# Nanobody variants against the hydrolase TatD

The binder covers a surface of the gammaproteobacterial hydrolase TatD made mostly of loops, with some helix and strand, where aromatic side chains lie among charged and polar ones. All structures here are models, so every effect on binding is a prediction rather than a measurement.

Target sequence: MKFTDSHCHLDFNAFTPKGSASTNLLLEQCAKESIHQIIVPAVRPDNWQNVLSLAHHNKNQPLSGCNVFACLGIHPWFLEGLAQKNLDDLAQKIVENKTQIIAIGEAGLDGVIAKQQDNINQQMLFFEFQLNLAQQHQLPIIVHHRRTHNETITLLKQVKVSRGGIIHAFSGSYQQACQYIDLGFKLGIGGTITYPRAEKTIKAIKRLPLSSLVLETDAPSMPLNGFQGEDNSPLRVIDVFEKLAELRQESKEEIAEKIEDNISTLFQLAQR

Starting nanobody (VHH) sequence: EVQLVESGGGLVQAGGSLRLSCVASGIKSLSPFNAWYRQPPGNERDWVATIMDDYTSYADSVKGRFTVSRDNAKNTLYLQMNSLEPEDTATYYCWDDFLDIWGQGTLVTVSS

Structure prediction before any mutation:
């Protein structure tokens, strides 16, 4: 069985305490555990080059056995001080690097930040712009959501992204999941399902078609239940998989194969 | 079990400084997203500052006076508070986004 972590901030300081050597060692460990792909979304203008460089160096070092893929975007947590120029810079960066990225992201809406910074209108403007970029460039989009399902679904209906994308760290009802699936999105299944308090999301995941699911960690954040004393890492994607397999009726082999097919189809990896 | 414990509060005169600490136990590293809130006496809890990886953001009322920082090796979140005003009197709480947990709070009293 092979595994993909569809959402990992591998460029964050938690993974680079001793520079790139720490990251390379982690990638070798991932490959030994059959984690052969990691998708790394950017979050703000000043980390775009770090994410691009990480994927570029990985592509030129094929002996790791774990491929790193870059996405470019502006995350709703990081909008302070940003303006239209930063969106224009993103558009240009996508054009300049269109063969090195596989998606737009991370983009979206965050209700906690909207309340803290009183910036929901700026978030919606930035998200809408990035949705339009994804459609223009025929790329999937990686979507952040937190306490904003209604607003997120509304914008996804208004700006249709024909390539769809991933609703990262999906948490919600079966009905909300189906709305995203109908819009062409996969649901990112992360460590949240290891916590008993996630009853609504667990109930949804038991019912959803396997064709709608992808695995993730959101590392270094979001430690799994039972791992709270340890740094989160892309290595934990196997533990997310094991929990998903406990919740489902299909065999582990069927689940793993279908999730890898979902990733390959979404990002057109068989054509790359 | 995971716990957040604030410390460093106390009585200080206006214009003074305090440094608050929030120590996380039961986890090896804080999540990238942590915040400070405060609850003035008889009022609701207000947002003060957020740190997201190495990015920081502040409420308008504290910009230029307060600095949030994190020491990942010590699992500790800090709030450096300078040029304190009587309006800064509150119980200060730290918060971890992922675990959605709060500390017990530490009282800061600023006298004129």
């Amino acid at each position: 069985m092979k595994f993909t972590d569809s959402h990992c901030h591998l460029d964050f300081n938690a993974f680079t305490p001793k520079g790139s050597a720490s990251t390379n060692l982690l990638l070798e460990q991932c490959a030994k555990e059959s984690i052969h792909q990691i998708i790394v979304p950017a979050v703000r203008p000043d980390n775009w080059q770090n994410v691009l460089s990480l994927a570029h160096h990985n592509k030129n070092q094929p002996l790791s056995g774990c491929n790193v893929f870059a996405c470019l975007g502006i995350h709703p947590w990081f909008l302070e001080g940003l303006a239209q120029k930063n969106l224009d810079d993103l558009a240009q960066k996508i054009v300049e690097n269109k063969t090195q990225i596989i998606a737009i992201g991370e983009a979206g809406l965050d209700g906690v930040i909207a309340k803290q910074q009183d910036n929901i209108n700026q978030q919606m403007l930035f998200f809408e712009f990035q949705l339009n970029l994804a459609q223009q460039h025929q790329l999937p989009i990686i979507v952040h959501h937190r306490r904003t399902h209604n607003e997120t679904i509304t914008l996804l209906k208004q700006v249709k992204v024909s390539r769809g994308g991933i609703i990262h760290a999906f948490s919600g009802s079966y009905q909300q999941a189906c709305q995203y699936i109908d819009l062409g999105f996969k649901l990112g299944i992360g460590g949240t399902i290891t916590y008993p308090r996630a009853e609504k999301t667990i109930k949804a995941i038991k019912r959803l078609p396997l064709s709608s699911l992808v695995l993730e960690t959101d590392a270094p954040s979001m430690p799994l239940n039972g791992f709270q004393g340890e740094d989160n890492s892309p290595l934990r994607v196997i533990d997310v998989f094991e929990k998903l397999a406990e919740l489902r009726q299909e065999s582990k082999e069927e689940i793993a194969e279908k999730i890898e097919d979902n990733i390959s189809t979404l990002f057109q990896l068989a054509q790359r | 079990e995971v716990q957040l414990v604030e410390s460093g509060g106390g009585l200080v005169q206006a214009g003074g400084s305090l440094r608050l600490s929030c120590v996380a136990s039961g986890i090896k590293s804080l999540s990238p997203f942590n915040a400070w809130y405060r609850q003035p006496p008889g009022n609701e809890r207000d947002w003060v500052a957020t740190i997201m990886d190495d990015y920081t953001s502040y409420a308008d009322s504290v910009k230029g006076r307060f600095t949030v920082s994190r020491d990942n090796a010590k699992n500790t979140l800090y709030l450096q508070m300078n040029s304190l005003e009587p309006e800064d009197t509150a119980t200060y709480y730290c918060w971890d986004d992922f675990l959605d947990i709060w500390g017990q709070g530490t009282l800061v009293t600023v006298s004129s």

Numbering runs sequentially along each chain, not by an antibody scheme. Mutations are always in the binder, and each variant is compared with the working design, initially the starting nanobody.

## 1. Positions 33 and 52

Phenylalanine 33 to aspartate (CDR1) is paired with methionine 52 to alanine (CDR2). Both old residues touch target Trp77, with Phe33 also reaching Ile113 and Met52 reaching Phe78. The result is a large predicted loss, with no reliable pose. Stripping hydrophobic cover from Trp77 is a plausible cause.

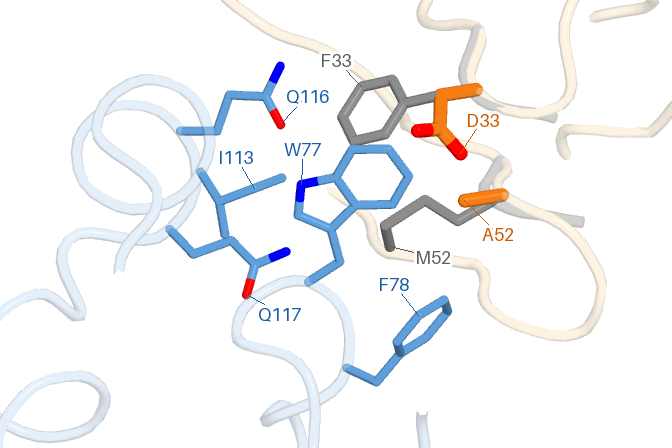
Asp33 and Ala52, overlaid on the earlier pose near Trp77, Phe78 and Ile113, with old side chains gray, new ones orange and target residues blue. Only one of the repeated predictions is pictured each time, with dashes for its possible hydrogen bonds; only those that persist from model to model count as bonds in the text.

## 2. Positions 57 and 98

Serine 57 to alanine removes hydrogen bonds to target Glu80 and Gln117, while phenylalanine 98 to leucine replaces a CDR3 ring against Met222. Predicted affinity is essentially unchanged, and the working design stays. Ala57 only grazes Gln117, but Leu98 meets Tyr195 and makes a backbone hydrogen bond to Arg197, perhaps compensating.

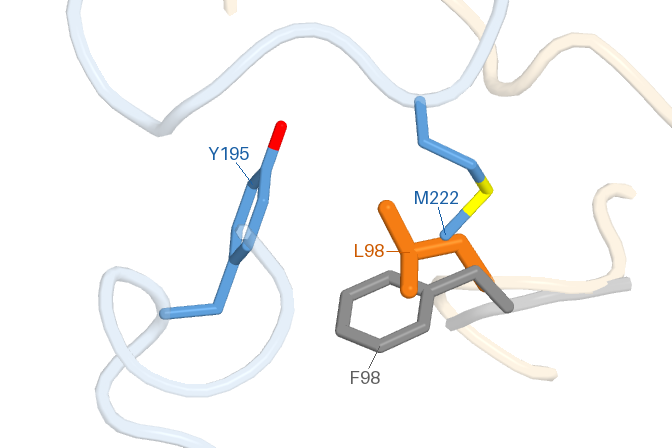
Phenylalanine 98 to leucine, with target Tyr195 and Met222.

## 3. Positions 33 and 54

Phenylalanine 33 to isoleucine alters the contact with target Trp77 and Ile113, and aspartate 54 to histidine alters a salt bridge partner of Arg44. Computed binding holds level, so neither is adopted. Ile33 retains Trp77 and His54 hydrogen-bonds to Asn13, suggesting that both the ring and this salt bridge are replaceable.

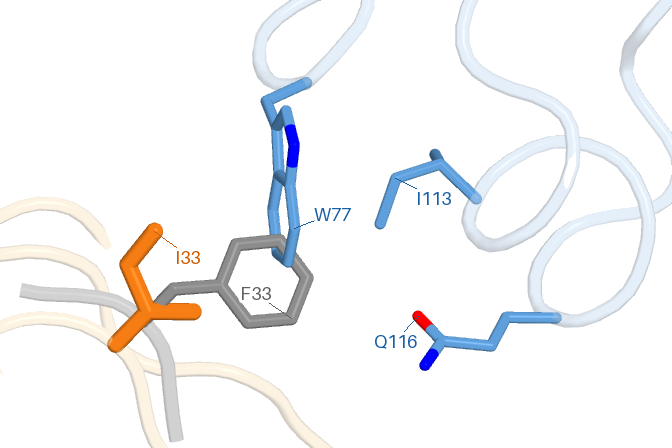
Phenylalanine 33 to isoleucine, with target Trp77 and Ile113.

## 4. Positions 56 and 98

This variant combines threonine 56 to glutamine, at the edge of target Glu80, with phenylalanine 98 to glutamine, against Met222. It is predicted to weaken binding. Gln56 makes a backbone hydrogen bond to Arg44 and Gln98 bonds to the Met222 backbone, but the pose shifts and binder Thr50 loses Gln116. Position 98 may prefer nonpolar packing.

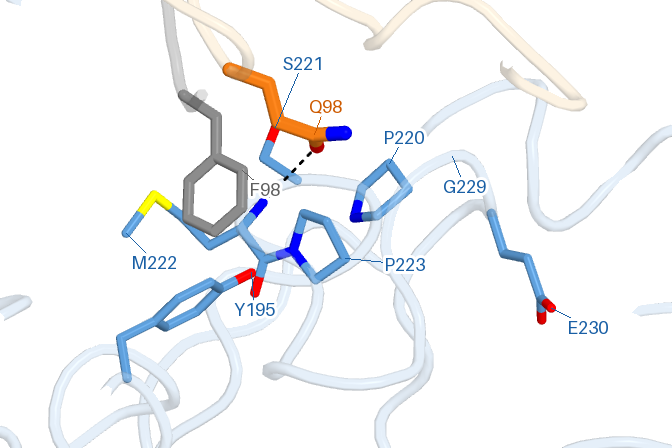
Phenylalanine 98 to glutamine, with target Tyr195, Ser221 and Met222.

## 5. Positions 53 and 97

The mutations are aspartate 53 to methionine and aspartate 97 to threonine. Asp53 touches target Phe12 and pairs with Arg44, while Asp97 pairs with Arg146. Computed binding goes down. Met53 keeps only Phe12, and Thr97 scarcely reaches Trp77 or Arg146, so the likely problem is lost contact with little in exchange.

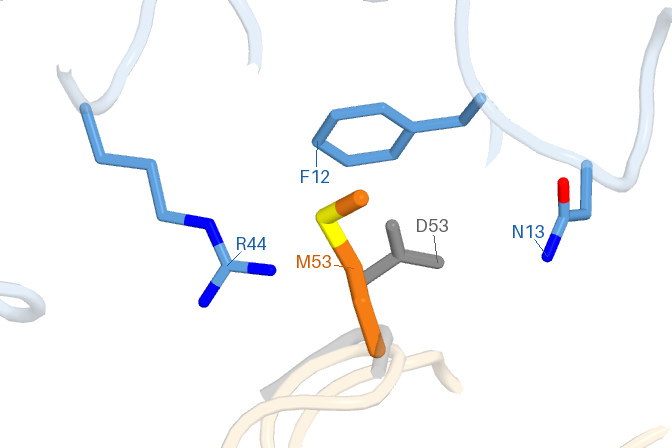
Aspartate 53 to methionine, with target Phe12 and Arg44.

## 6. Positions 33 and 53

Phenylalanine 33 to leucine, beside target Trp77 and Ile113, comes with aspartate 53 to glutamate, beside Phe12 and Arg44. The pair gives a predicted gain and becomes the working design. Leu33 keeps Trp77 and Glu53 keeps Phe12, while the Ile113 contact and the salt bridge from position 53 disappear. The contacts do not explain the gain.

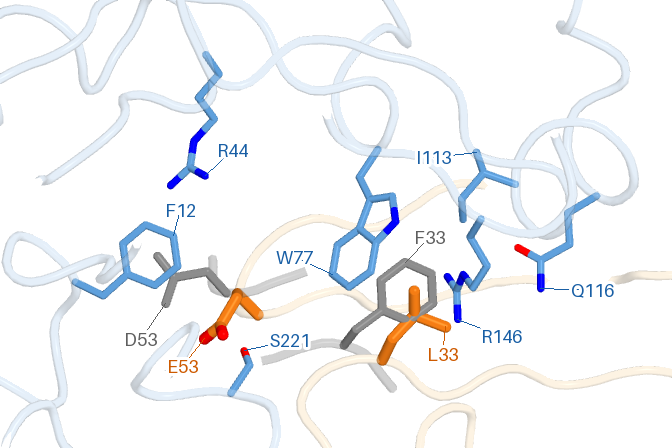
Leu33 and Glu53 replacing phenylalanine and aspartate, with target Phe12, Arg44 and Trp77.

## 7. Positions 28 and 97

Lysine 28 to isoleucine changes a CDR1 residue lying against target Gly229, and aspartate 97 to tyrosine gives up the Arg146 salt bridge. Predicted affinity is higher, and both mutations carry forward. Ile28 adds a backbone hydrogen bond to Gln228. Tyr97 packs against Trp77, Asp110 and Arg146, hydrogen-bonds to Asp110, and bonds to Arg146 through backbone. A ring with a polar tip seems suited to this mixed site, though Ile28 may contribute.

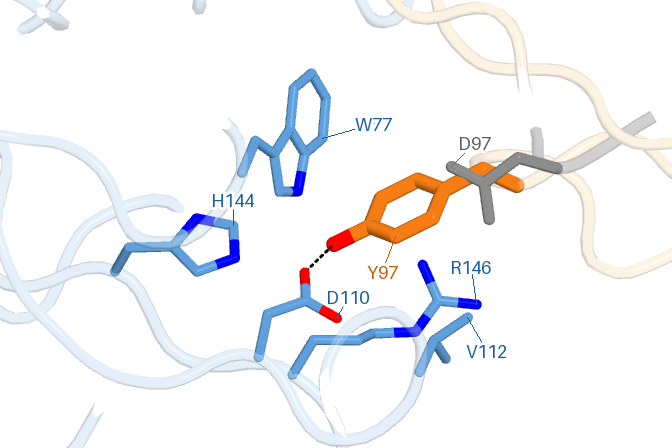
Aspartate 97 to tyrosine, with target Trp77, Asp110 and Arg146.

## 8. Positions 33 and 52

Leucine 33 to arginine and methionine 52 to alanine both replace neighbors of target Trp77. They are predicted to diminish binding sharply, and no dependable pose emerges. As in variant 1, a charge at 33 accompanies Ala52, so either change could be responsible.

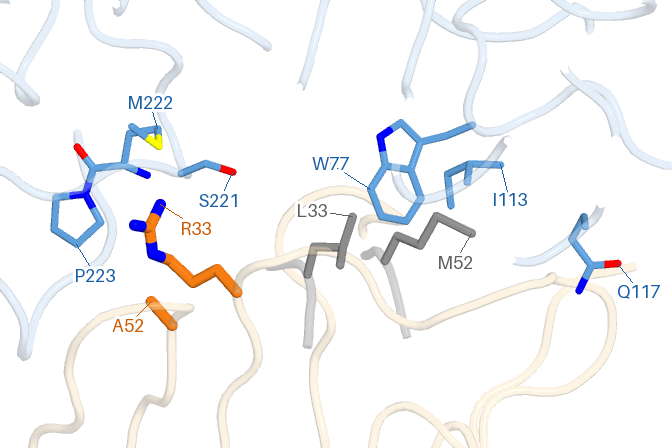
Arg33 and Ala52 replacing leucine and methionine, with target Trp77 and Ile113.

## 9. Positions 32 and 100

Proline 32 to histidine affects a contact with target Ser221, and aspartate 100 to tyrosine removes a salt bridge to Arg147. Computed binding goes down steeply, leaving the pose uncertain. Proline may shape CDR1, or the acid may anchor CDR3, but this variant cannot separate the two.

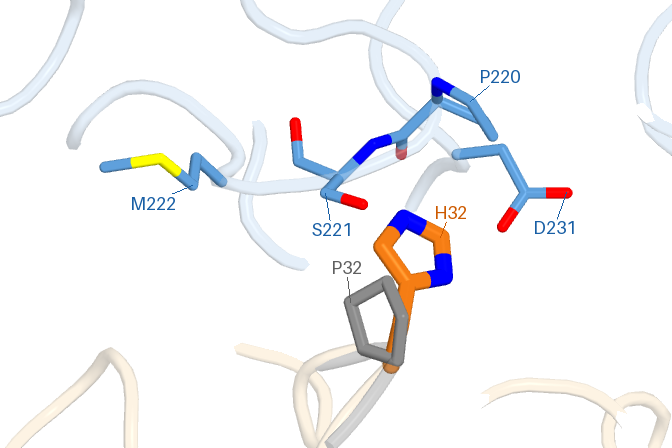
Proline 32 to histidine, overlaid on the earlier pose near target Ser221 and Met222.

## 10. Positions 56 and 57

Threonine 56 to serine joins serine 57 to aspartate. Thr56 brushes target Glu80, and Ser57 hydrogen-bonds to it. The outcome is a predicted loss. Ser56 makes no stable contact, and Asp57 pairs with Arg44 in a shifted pose that separates binder Trp47 and Thr50 from Gln116. Repulsion from Glu80 may drive the shift.

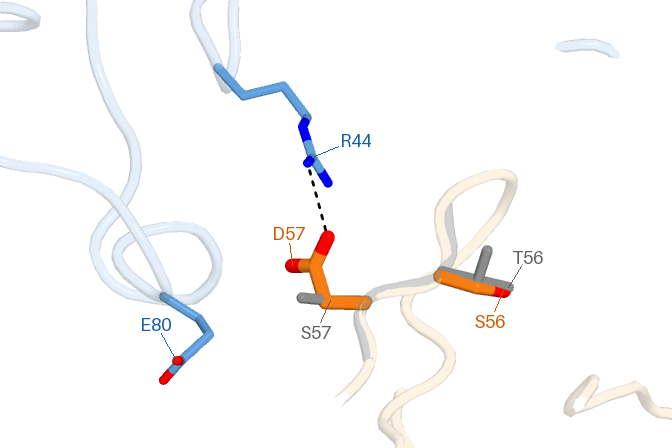
Ser56 and Asp57 replacing threonine and serine, with target Arg44 and Glu80.

## 11. Positions 54 and 57

Aspartate 54 to glutamine and serine 57 to threonine replace the partners of target Arg44 and Glu80, respectively. Predicted affinity is lower. Gln54 turns to Phe12 and Asn13, Thr57 rests against Glu80 without hydrogen bonding, and the pose moves. Since His54 was tolerated, extra bulk at 57 may matter more than the lost salt bridge.

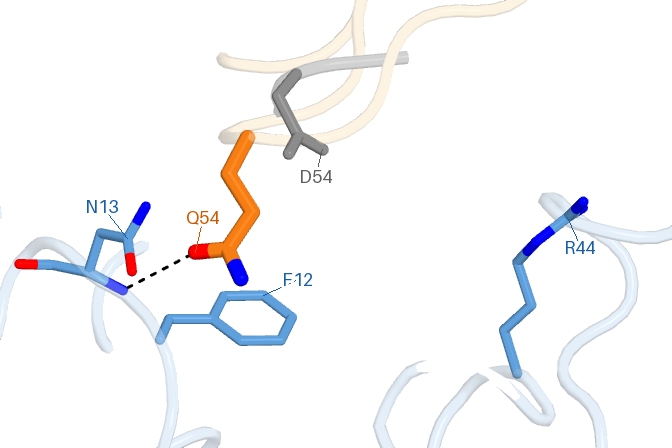
Aspartate 54 to glutamine, with target Phe12, Asn13 and Arg44.

## 12. Positions 55 and 95

Here tyrosine 55 to phenylalanine, against target Phe78, accompanies leucine replacing a CDR3 ring against Val112: tryptophan 95 to leucine. The variant is predicted to weaken binding greatly. The pose shifts, with Phe55 touching Phe12, Val43 and Phe78, while Leu95 loses Val112 and hardly reaches Gln116. Trp95 may provide necessary bulk, although the missing hydroxyl at 55 could also matter.

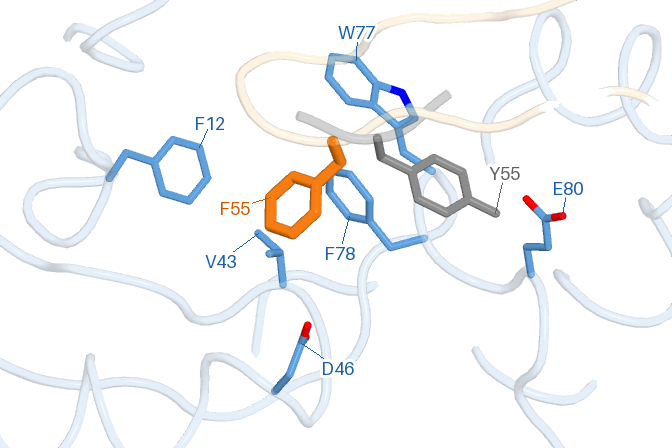
Tyrosine 55 to phenylalanine, with target Phe12, Val43 and Phe78.

## 13. Positions 57 and 97

Serine 57 to leucine removes a hydrogen bond to target Glu80, and tyrosine 97 to valine removes the ring among Trp77, Asp110 and Arg146. Computed binding goes down. Leu57 lies against Glu80 and Gln117, while Val97 reaches only Val112. Like threonine earlier, valine is probably too short and uncharged to engage Arg146.

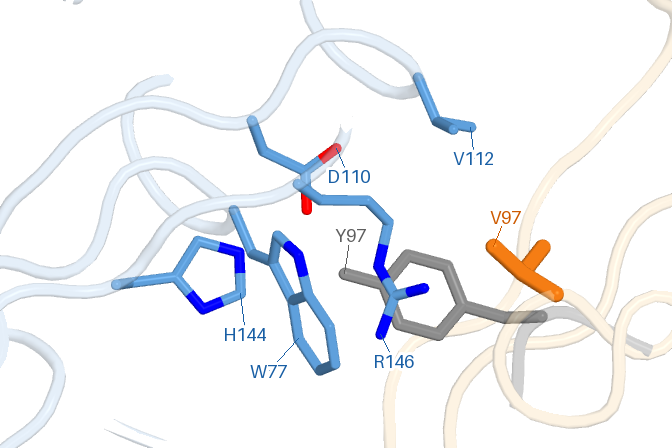
Tyrosine 97 to valine, with target Trp77, Asp110, Val112 and Arg146.

## 14. Positions 29 and 100

Serine 29 to aspartate changes a residue skimming the target loop from Gln228 to Asp231, and aspartate 100 to glutamate lengthens the partner of Arg147. Together they are predicted to diminish binding. Asp29 hydrogen-bonds to the Gly229 backbone and Glu100 pairs with both Arg146 and Arg147, so the contacts do not explain the loss. Placing an acid near Glu230 and Asp231 is one possible cost.

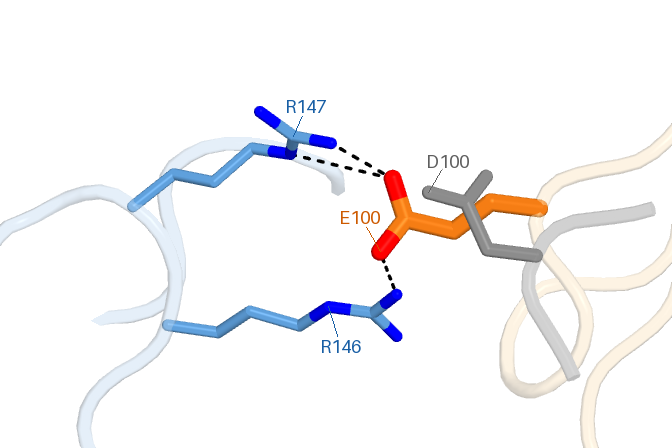
Aspartate 100 to glutamate, with target Arg146 and Arg147.

## 15. Positions 28 and 55

Isoleucine 28 to leucine, beside target Gln228 and Gly229, is combined with tyrosine 55 to lysine, against Phe78. This variant is predicted to boost binding, and both mutations are kept. Leu28 preserves the old contacts. Lys55 retains Phe78, packs against Arg44 and forms a salt bridge with Asp46, while binder Trp47 gains a hydrogen bond to Gln116. The new salt bridge may outweigh repulsion from Arg44.

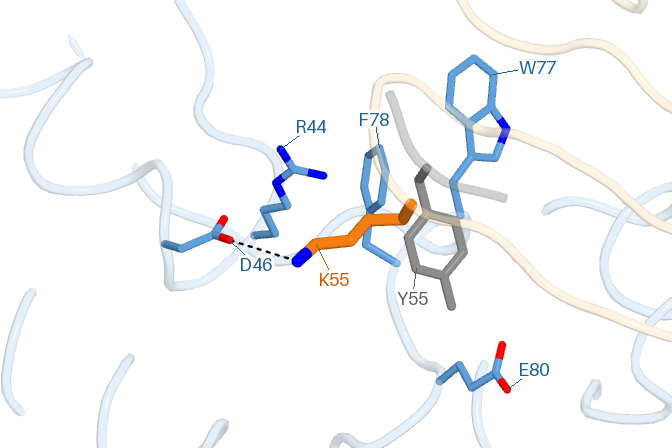
Tyrosine 55 to lysine, with target Arg44, Asp46 and Phe78.

## What the predictions favor

Variant 15 is the best design, with a confidently modeled interface and much higher predicted affinity than the start. It differs by Leu28, Leu33, Glu53, Lys55 and Tyr97.

Final sequence: EVQLVESGGGLVQAGGSLRLSCVASGILSLSPLNAWYRQPPGNERDWVATIMEDKTSYADSVKGRFTVSRDNAKNTLYLQMNSLEPEDTATYYCWDYFLDIWGQGTLVTVSS

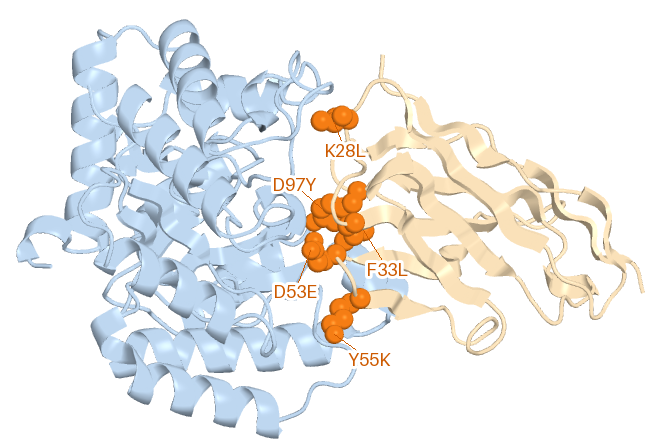
The final complex, with the target pale blue, the binder pale orange and side chains that differ from the start as orange spheres.

Because mutations come in pairs, individual preferences remain inferences. The predictions favor surrounding target Trp77 with hydrophobic side chains at binder positions 33 and 52, plus a tyrosine at 97 whose hydroxyl can reach Asp110 and His144. Nearby, they favor tryptophan at 95 against Val112 and a nonpolar residue at 98.

Around this center, the favored arrangement has Lys55 facing target Asp46, Asp100 facing Arg147, Pro32 against Ser221, and an aliphatic residue at 28 along Gln228 and Gly229. Binder Tyr37, Trp47 and Thr50 hydrogen-bond to Gln116, and position 57 does best when small.

The changes to avoid are a charge at 33 together with alanine at 52, short branched residues at 97, anything larger than serine at 57, and probably an acid at 29. Mutations that shift the pose also bring predicted losses, even when they create new hydrogen bonds or salt bridges.